# A nanobody against a bacterial transcriptional repressor

The target was a transcriptional repressor from Pseudomonadota, possibly a single domain of the protein.

Target sequence: MTPSAKVDQQHSMEPRDHGQHDHGACVLSALERARTAFGDKGIKLTPLRQRVFEEIAGSHDALGAYEVLDRMARKSGERLAPISVYRAIDALLAAGVVHRIESKNAFFACHAPHQGQERHIALVCERCQTVIEVSGADIFAAMETASAACGFKLSLAVAEGSGLCPACATLPTIAQATGMVTQP

Starting nanobody (VHH): QLQLQESGPGLVKPSETLSLTCTVSGGSVSSPDVKNSWIRQPPGKGLEWIGHIYGGEYTRYNPSLENRVTISVDTSKNQFSLKLSSVTAADTAVYYCARMDGFRGSGEVKAYRGQGTLVTVSS

A model of the two together, with the target as the first chain:
């Protein structure tokens, strides 16, 4: 006897079923990590918080709160009050599953597992808003060294980059490409 | 290894729709950690990002173009496409398809770009 009442449409993690939609498996994995993080912090992952998280995690772009609201409204047809989305984002930040891009007042969700020692820096593309995560350990260590050298007591360190991702950068040359179509 | 190749008409009349296709070889157009993008370079100007598609369904477009742009994926042909409607002479540019893998912090970031194709909008 199968208690399958909770499963209307099977979530598939199989890559072959999601050739053009492998993205769904990525978001489900990120959601499982978020559930663990909320549990560890004693913070409840409500249905609203889950929907907001899924929207932020879905694109791996830097998203502002109003963009999150608009995307959710387009999907559900239901328009939420902006304060509800901000409160959900605050809970996601407190759980550590979403990170703020301070320079842009935007948010993104990490897909990689975190160790407490390894801190990452977000590099945000100014053109396409893609977030690239790179190791920040050496940079944060340098900030601590510099602050200690002048007697400054560091209570907060923020390191972000803004620029162009490799896809948006200006360096394509015909001589380096392997494509065939070139016209003067 | 992985390669991108643009194809499509080199000449488009004003008010018509510019349509380009990027064929991906040596990899899947819709792998989990892949963004496929279109960019262009108007004569004498820098690169302009047109938009990208992630996960086969999450699109984002340059706000200056978003009312005229559609990017889509055809997994059966391992291609992704650009349609830019209502073109004018200002849309004359070299158009490139591009791809980025590994941007989610779990591996090495890799970027690929096609050779580019000139599209001239002229009556």
């Amino acid at each position: 006897m199968t208690p399958s009442a909770k499963v209307d449409q099977q979530h598939s993690m199989e890559p072959r079923d999601h050739g053009q939609h492998d993205h769904g498996a990525c978001v489900l994995s990120a959601l499982e990590r978020a559930r663990t993080a909320f549990g560890d912090k004693g913070i409840k992952l409500t249905p609203l918080r889950q929907r907001v998280f899924e929207e932020i995690a879905g694109s791996h772009d830097a998203l502002g709160a109003y963009e999150v609201l608009d995307r959710m409204a387009r999907k559900s047809g239901e328009r939420l009050a902006p304060i509800s989305v901000y409160r959900a984002i605050d809970a996601l930040l407190a759980a550590g599953v979403v990170h703020r891009i301070e320079s842009k007042n935007a948010f993104f969700a990490c897909h990689a597992p975190h160790q407490g020692q390894e801190r990452h820096i977000a590099l945000v593309c100014e053109r396409c808003q893609t977030v690239i995560e790179v190791s920040g350990a050496d940079i944060f260590a340098a900030m601590e060294t510099a602050s200690a050298a002048c007697g400054f007591k560091l209570s907060l360190a923020v390191a972000e980059g803004s620029g162009l991702c490799p896809a948006c950068a200006t360096l394509p040359t015909i001589a380096q490409a392997t494509g065939m179509v070139t016209q003067p | 290894q992985l390669q991108l190749q643009e194809s499509g008409p080199g000449l488009v009349k004003p008010s018509e729709t510019l349509s380009l296709t990027c064929t991906v070889s040596g990899g899947s157009v819709s792998s989990p950690d892949v963004k496929n993008s279109w960019i262009r370079q108007p004569p004498g100007k820098g690169l302009e990002w047109i938009g990208h598609i992630y996960g086969g369904e999450y699109t984002r477009y340059n706000p200056s173009l978003e009312n005229r742009v559609t990017i889509s994926v055809d997994t059966s042909k391992n291609q992704f496409s650009l349609k830019l409607s209502s073109v004018t002479a200002a849309d004359t540019a070299v158009y490139y398809c591009a791809r980025m893998d590994g941007f989610r912090g779990s591996g090495e970031v890799k970027a690929y770009r096609g050779q580019g194709t000139l599209v001239t909008v002229s009556s």

The site comprised a polar loop from Ser59 to Leu63, the helical residues His23, Glu67 and Arg71, and a surface formed by Arg127 to Glu133 and the loop around Pro166. Numbering is sequential along each chain and follows no antibody scheme. All structures and effects on binding came from computation, not measurement.

## 1. E57N and Y58W

The CDR2 mutations E57N and Y58W were together predicted to be advantageous, and this variant became the working design. Glu57 had only grazed target His23, whereas Asn57 hydrogen-bonded to His21 and His23. Tyr58 had rested on target His23 and Gly58; in a shifted pose, the larger Trp58 reached His23, Ser59, Asp61, Leu63 and Arg71. Either the hydrogen bonds or the broader packing could explain the gain.

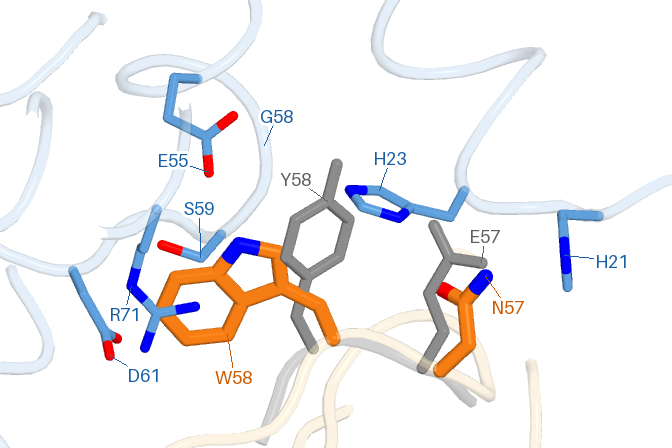
Y58W and E57N near target His21, His23, Asp61 and Arg71, with old side chains gray, new ones orange and target residues blue. Here and below, any dashes link polar atoms that lie close in one sampled model; the text counts only contacts that most of the models share.

## 2. S31R and M100Y

With S31R in CDR1 and M100Y in CDR3, the modelled interaction got weaker, and neither was kept. Ser31 had scarcely met target Asp22, while Met100 had fitted against Thr130, Ile132, Cys165 and Pro166. The variant could not be placed reliably. A rigid ring may suit that largely nonpolar patch less well than flexible methionine, although Arg31 could also have been responsible.

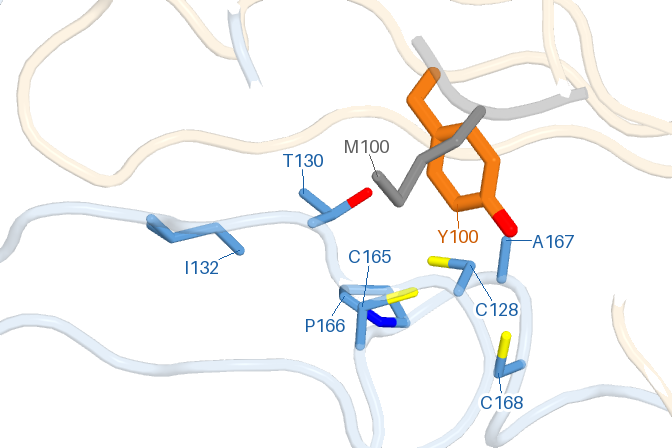
M100Y beside target Thr130, Ile132, Cys165 and Pro166.

## 3. K35T

K35T, in CDR1, was predicted to be severely damaging, so lysine stayed. Lys35 had formed a salt bridge with target Asp61 and hydrogen bonds to Thr130 and the Ser59 backbone. No dependable pose emerged, but threonine, short and uncharged, probably could not span those partners.

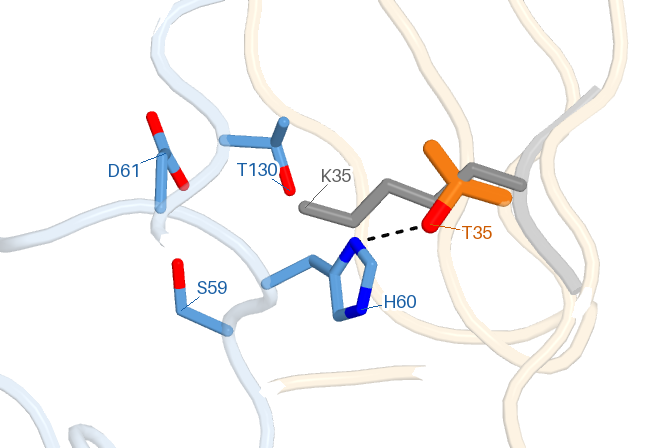
K35T with target Ser59, His60, Asp61 and Thr130.

## 4. W58Y and M100W

Combining W58Y with M100W made the modelled interaction much weaker, and the variant was set aside. Its placement was uncertain. Tyr58 had been accommodated in the starting design, so suspicion fell more on bulky Trp100, which may have crowded target Ile132 and Pro166. Giving up the wider reach of the binder's Trp58 could have added to the loss.

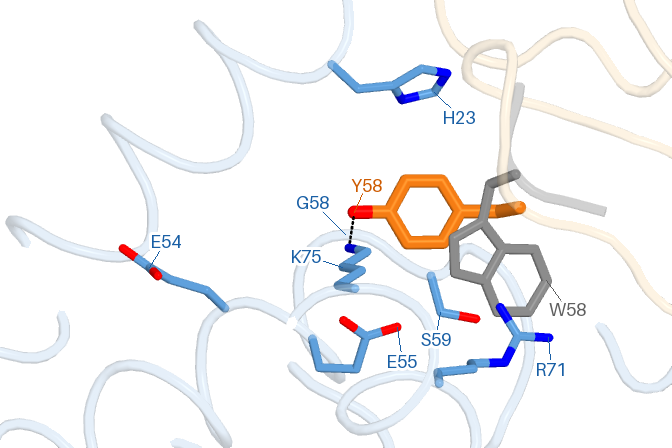
W58Y near target His23, Gly58, Ser59 and Arg71.

## 5. H52D and Y54L

The CDR2 pair H52D and Y54L was predicted to be highly damaging and was dropped. His52 had hydrogen-bonded to target Asp61 and touched Cys128. Tyr54 had lain against target His23, Gly58 and Ser59, with a hydrogen bond to His60. The new contacts were unresolved, but Asp52 may have repelled target Asp61, and leucine offered neither a ring nor a hydroxyl.

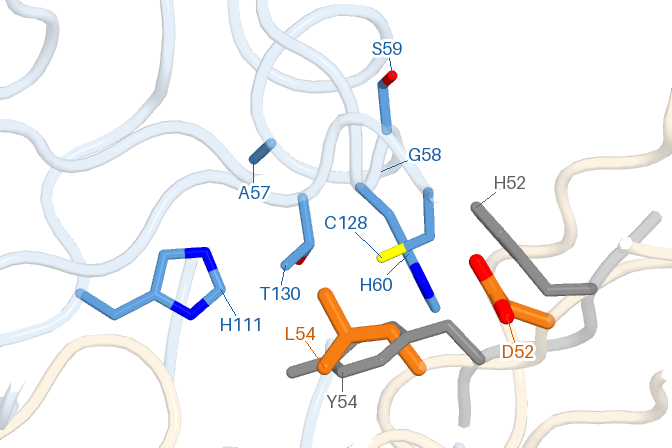
Y54L and H52D with target Gly58, Ser59, His60 and Cys128.

## 6. R60E

The modelled interaction became far weaker with R60E in CDR2, and arginine was retained. The binder's Arg60 had made salt bridges with target Asp61 and Glu67, hydrogen-bonded to the Ala62 backbone and leaned on Gln129, despite the like charge of Arg71 nearby. Glutamate gave no trustworthy pose, presumably because it brought negative charge to two carboxylates.

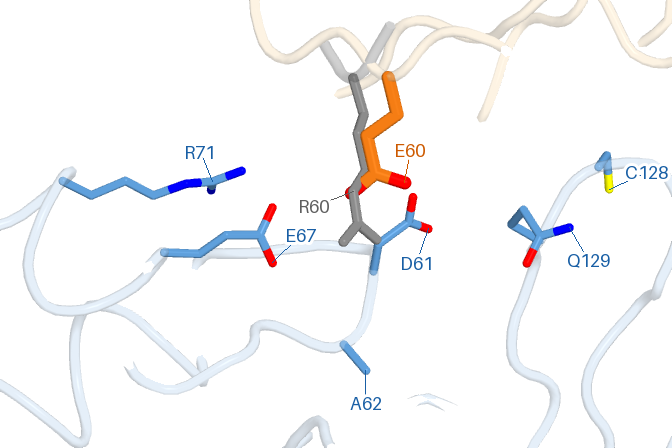
R60E among target Asp61, Ala62, Glu67 and Arg71.

## 7. Y54Q and R60H

Y54Q with R60H was predicted to be damaging, leaving the working design unchanged. The pose shifted: Gln54 contacted target His60 and hydrogen-bonded to its backbone, and binder Trp58 gained a hydrogen bond to the target Gly58 backbone. The binder's new His60 hydrogen-bonded to target Asp61 and Glu67. These bonds apparently did not make up for arginine's salt bridges and tyrosine's wider packing.

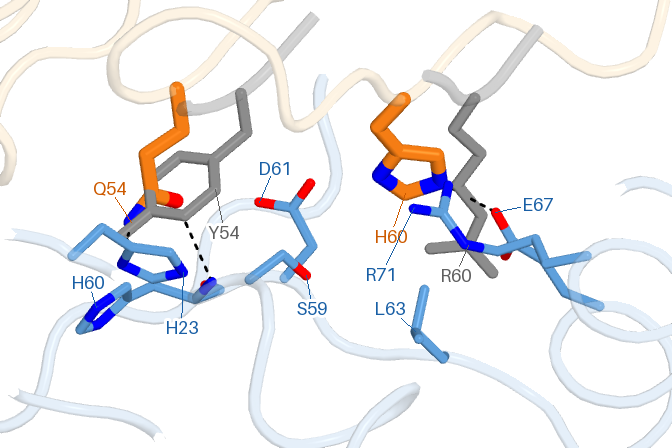
R60H and Y54Q near target His60, Asp61 and Glu67.

## 8. N57E and R104Y

With the reversion N57E and the CDR3 mutation R104Y, the modelled interaction got stronger, and both entered the working design. Glu57 made no lasting contact, giving up the bonds to target His21 and His23. Arg104 had touched target His60, whereas Tyr104 lay against Ala112 and Glu133.

As the pose moved, binder Asp33 gained a hydrogen bond to target His60, and binder Tyr54 left target Gly58 and bonded to Asp61 and Thr130. Binder Lys35 lost its salt bridge and its packing against target Thr130. The benefit may have come from this wider rearrangement and could not be assigned to either mutation.

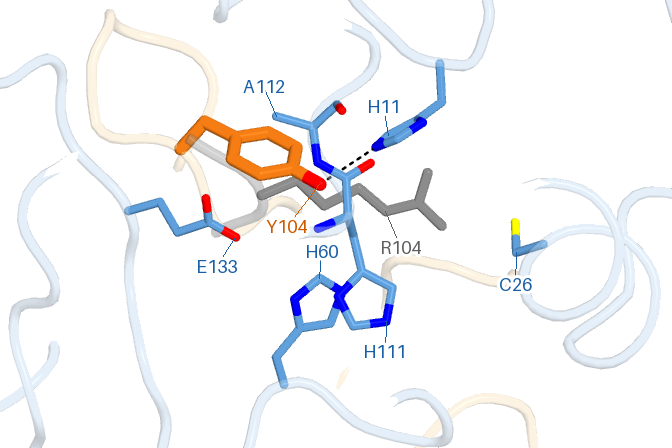
R104Y with target His60, His111, Ala112 and Glu133.

## 9. Y54Q and R60L

Pairing Y54Q with R60L was predicted to be severely damaging, and neither was carried forward. Binder Tyr54 had by now been bonding to target Asp61 and Thr130, and Arg60 still paired with Asp61 and Glu67. The variant had no reliable pose. Leucine, unlike histidine, cannot hydrogen-bond to those acids, which may explain the larger loss than in variant 7, though the working design also differed.

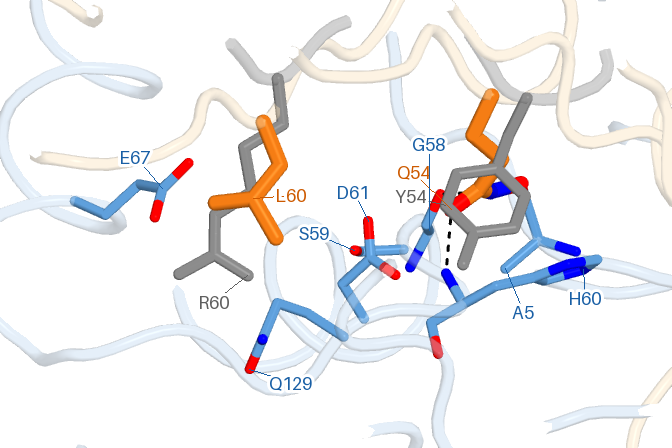
R60L and Y54Q beside target Ser59, His60, Asp61 and Glu67.

## 10. H52L and E108D

H52L and E108D left the modelled interaction much weaker and were discarded. Glu108, in CDR3, had no persistent target contact, so the likelier cause was removal of the hydrogen bond from binder His52 to target Asp61. With two mutations and an unresolved pose, that remained an inference.

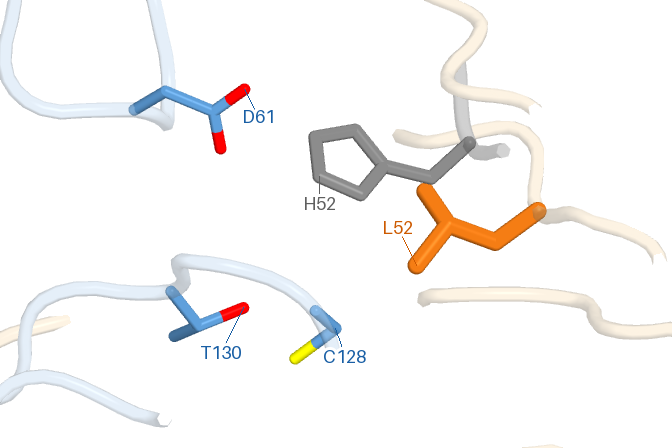
H52L with target Asp61, Cys128 and Thr130.

## 11. W58H

On its own, W58H was predicted to be highly damaging, and tryptophan remained. Trp58 had spread across target Gly58, Ser59, Asp61, Leu63 and Arg71. Histidine's contacts could not be established, but its smaller, more polar ring probably covered that surface poorly.

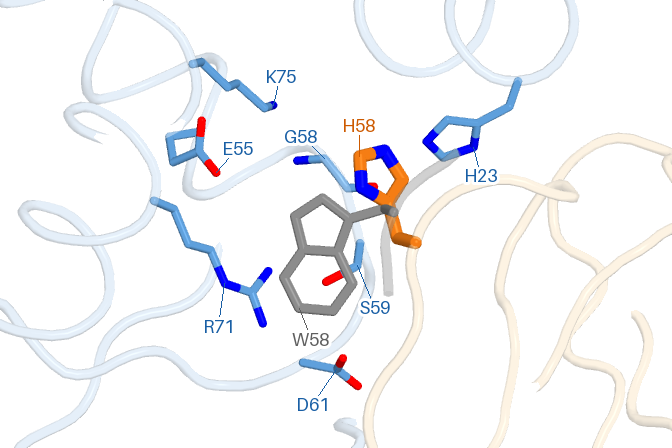
W58H near target Gly58, Ser59, Asp61 and Arg71.

## 12. P32W

P32W, in CDR1, was predicted to be advantageous and joined the working design. Pro32 had touched target Asp22 and Cys26; after a shift in pose, Trp32 rested against His23. The gain belonged to this mutation alone and may have reflected aromatic packing, release of proline's backbone constraint, or both.

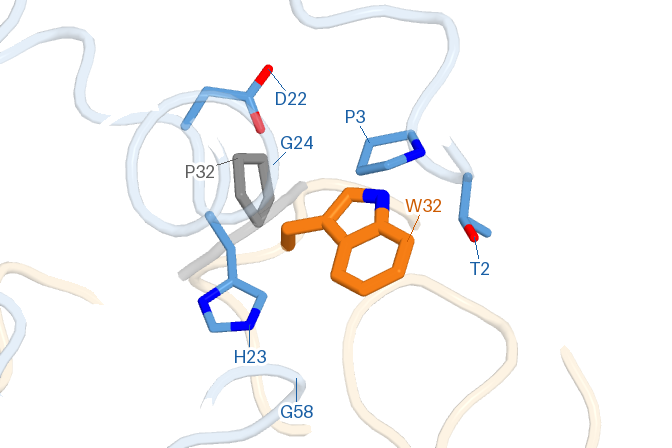
P32W near target Asp22, His23 and Gly24, with the old binder laid onto the new pose.

## 13. R60Y

R60Y made the modelled interaction far weaker and was not adopted. Binder Arg60 had kept its salt bridges to target Asp61 and Glu67, whereas the tyrosine variant could not be placed with confidence. As with glutamate, histidine and leucine, the lack of a dependable positive charge was a plausible cause.

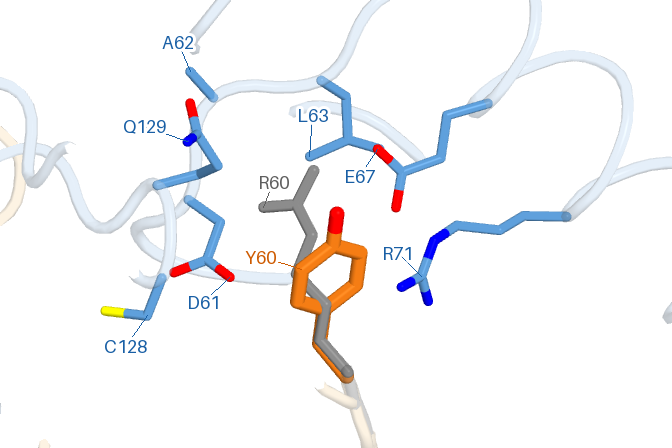
R60Y near target Asp61, Ala62 and Glu67, with the variant laid onto the earlier design's pose.

## 14. T59I and Y112T

Together, T59I in CDR2 and Y112T in CDR3 were predicted to be severely damaging, and both were rejected. Binder Thr59 had bonded to target Arg71 through its own backbone, and binder Tyr112 had no stable contact. The variant's pose was uncertain, and the contacts did not explain the loss.

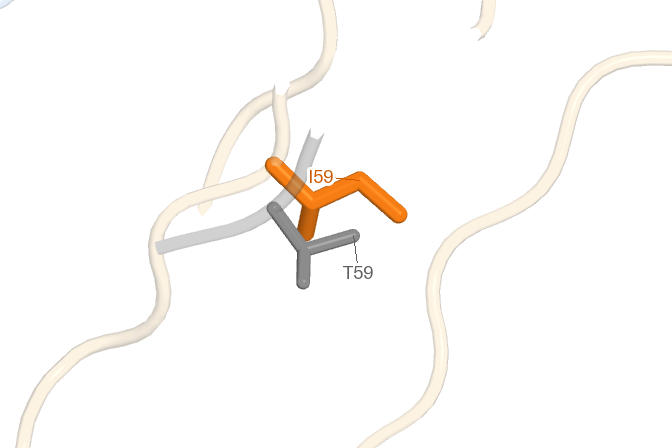
T59I, with no target residue close enough to be drawn.

## 15. G102Y

The modelled interaction got much weaker with G102Y in CDR3, so glycine was kept. Gly102 had made no consistent target contact and the variant lacked a reliable pose, so contacts offered no explanation. The loop may have needed glycine's small size or backbone freedom.

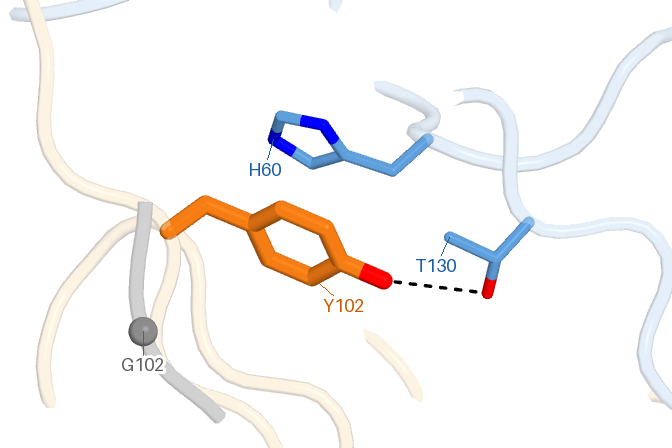
G102Y near target His60 and Thr130.

## What this target wants from a binder

Variant 12 was the best overall, with a modelled interaction far stronger than that of the start. It carried P32W, Y58W and R104Y, position 57 having returned to glutamate.

Final sequence: QLQLQESGPGLVKPSETLSLTCTVSGGSVSSWDVKNSWIRQPPGKGLEWIGHIYGGEWTRYNPSLENRVTISVDTSKNQFSLKLSSVTAADTAVYYCARMDGFYGSGEVKAYRGQGTLVTVSS

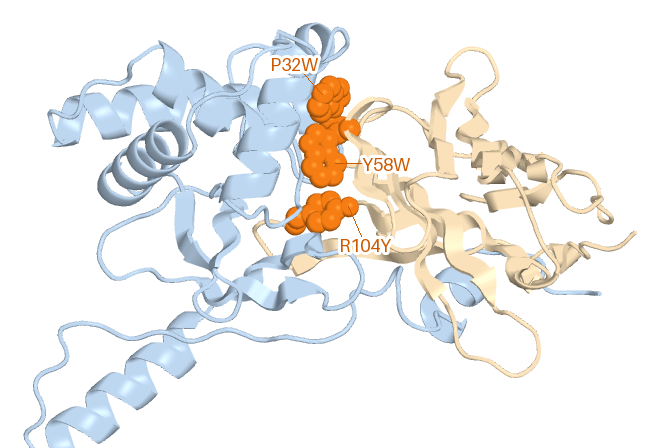
The whole final complex, with the target pale blue, the binder pale orange and side chains that differ from the start as orange spheres.

The predictions favored a CDR2 built around target Asp61. The binder supplied a positive Arg60 that also reached target Glu67, hydrogen-bonding rings at His52 and Tyr54, and a broad aromatic face at Trp58. In CDR1, they favored the long Lys35, bonded to target Thr130, and Trp32 against target His23.

Nonpolar packing completed the modelled interface. Binder Met100, Val109 and Ala111 covered the patch around target Ile132 and Pro166, and framework Trp49 met target Arg127, Cys128 and Cys168; of these, only Met100 was varied. Binder Tyr104, never tested alone, ended against target His60.

The predictions argued against removing the binder's positive charge at 60, shortening Lys35, shrinking Trp58 or adding bulk at Gly102. Less certainly, since the mutations came in pairs, they also disfavored large aromatics at 100 and replacement of His52 or Tyr54.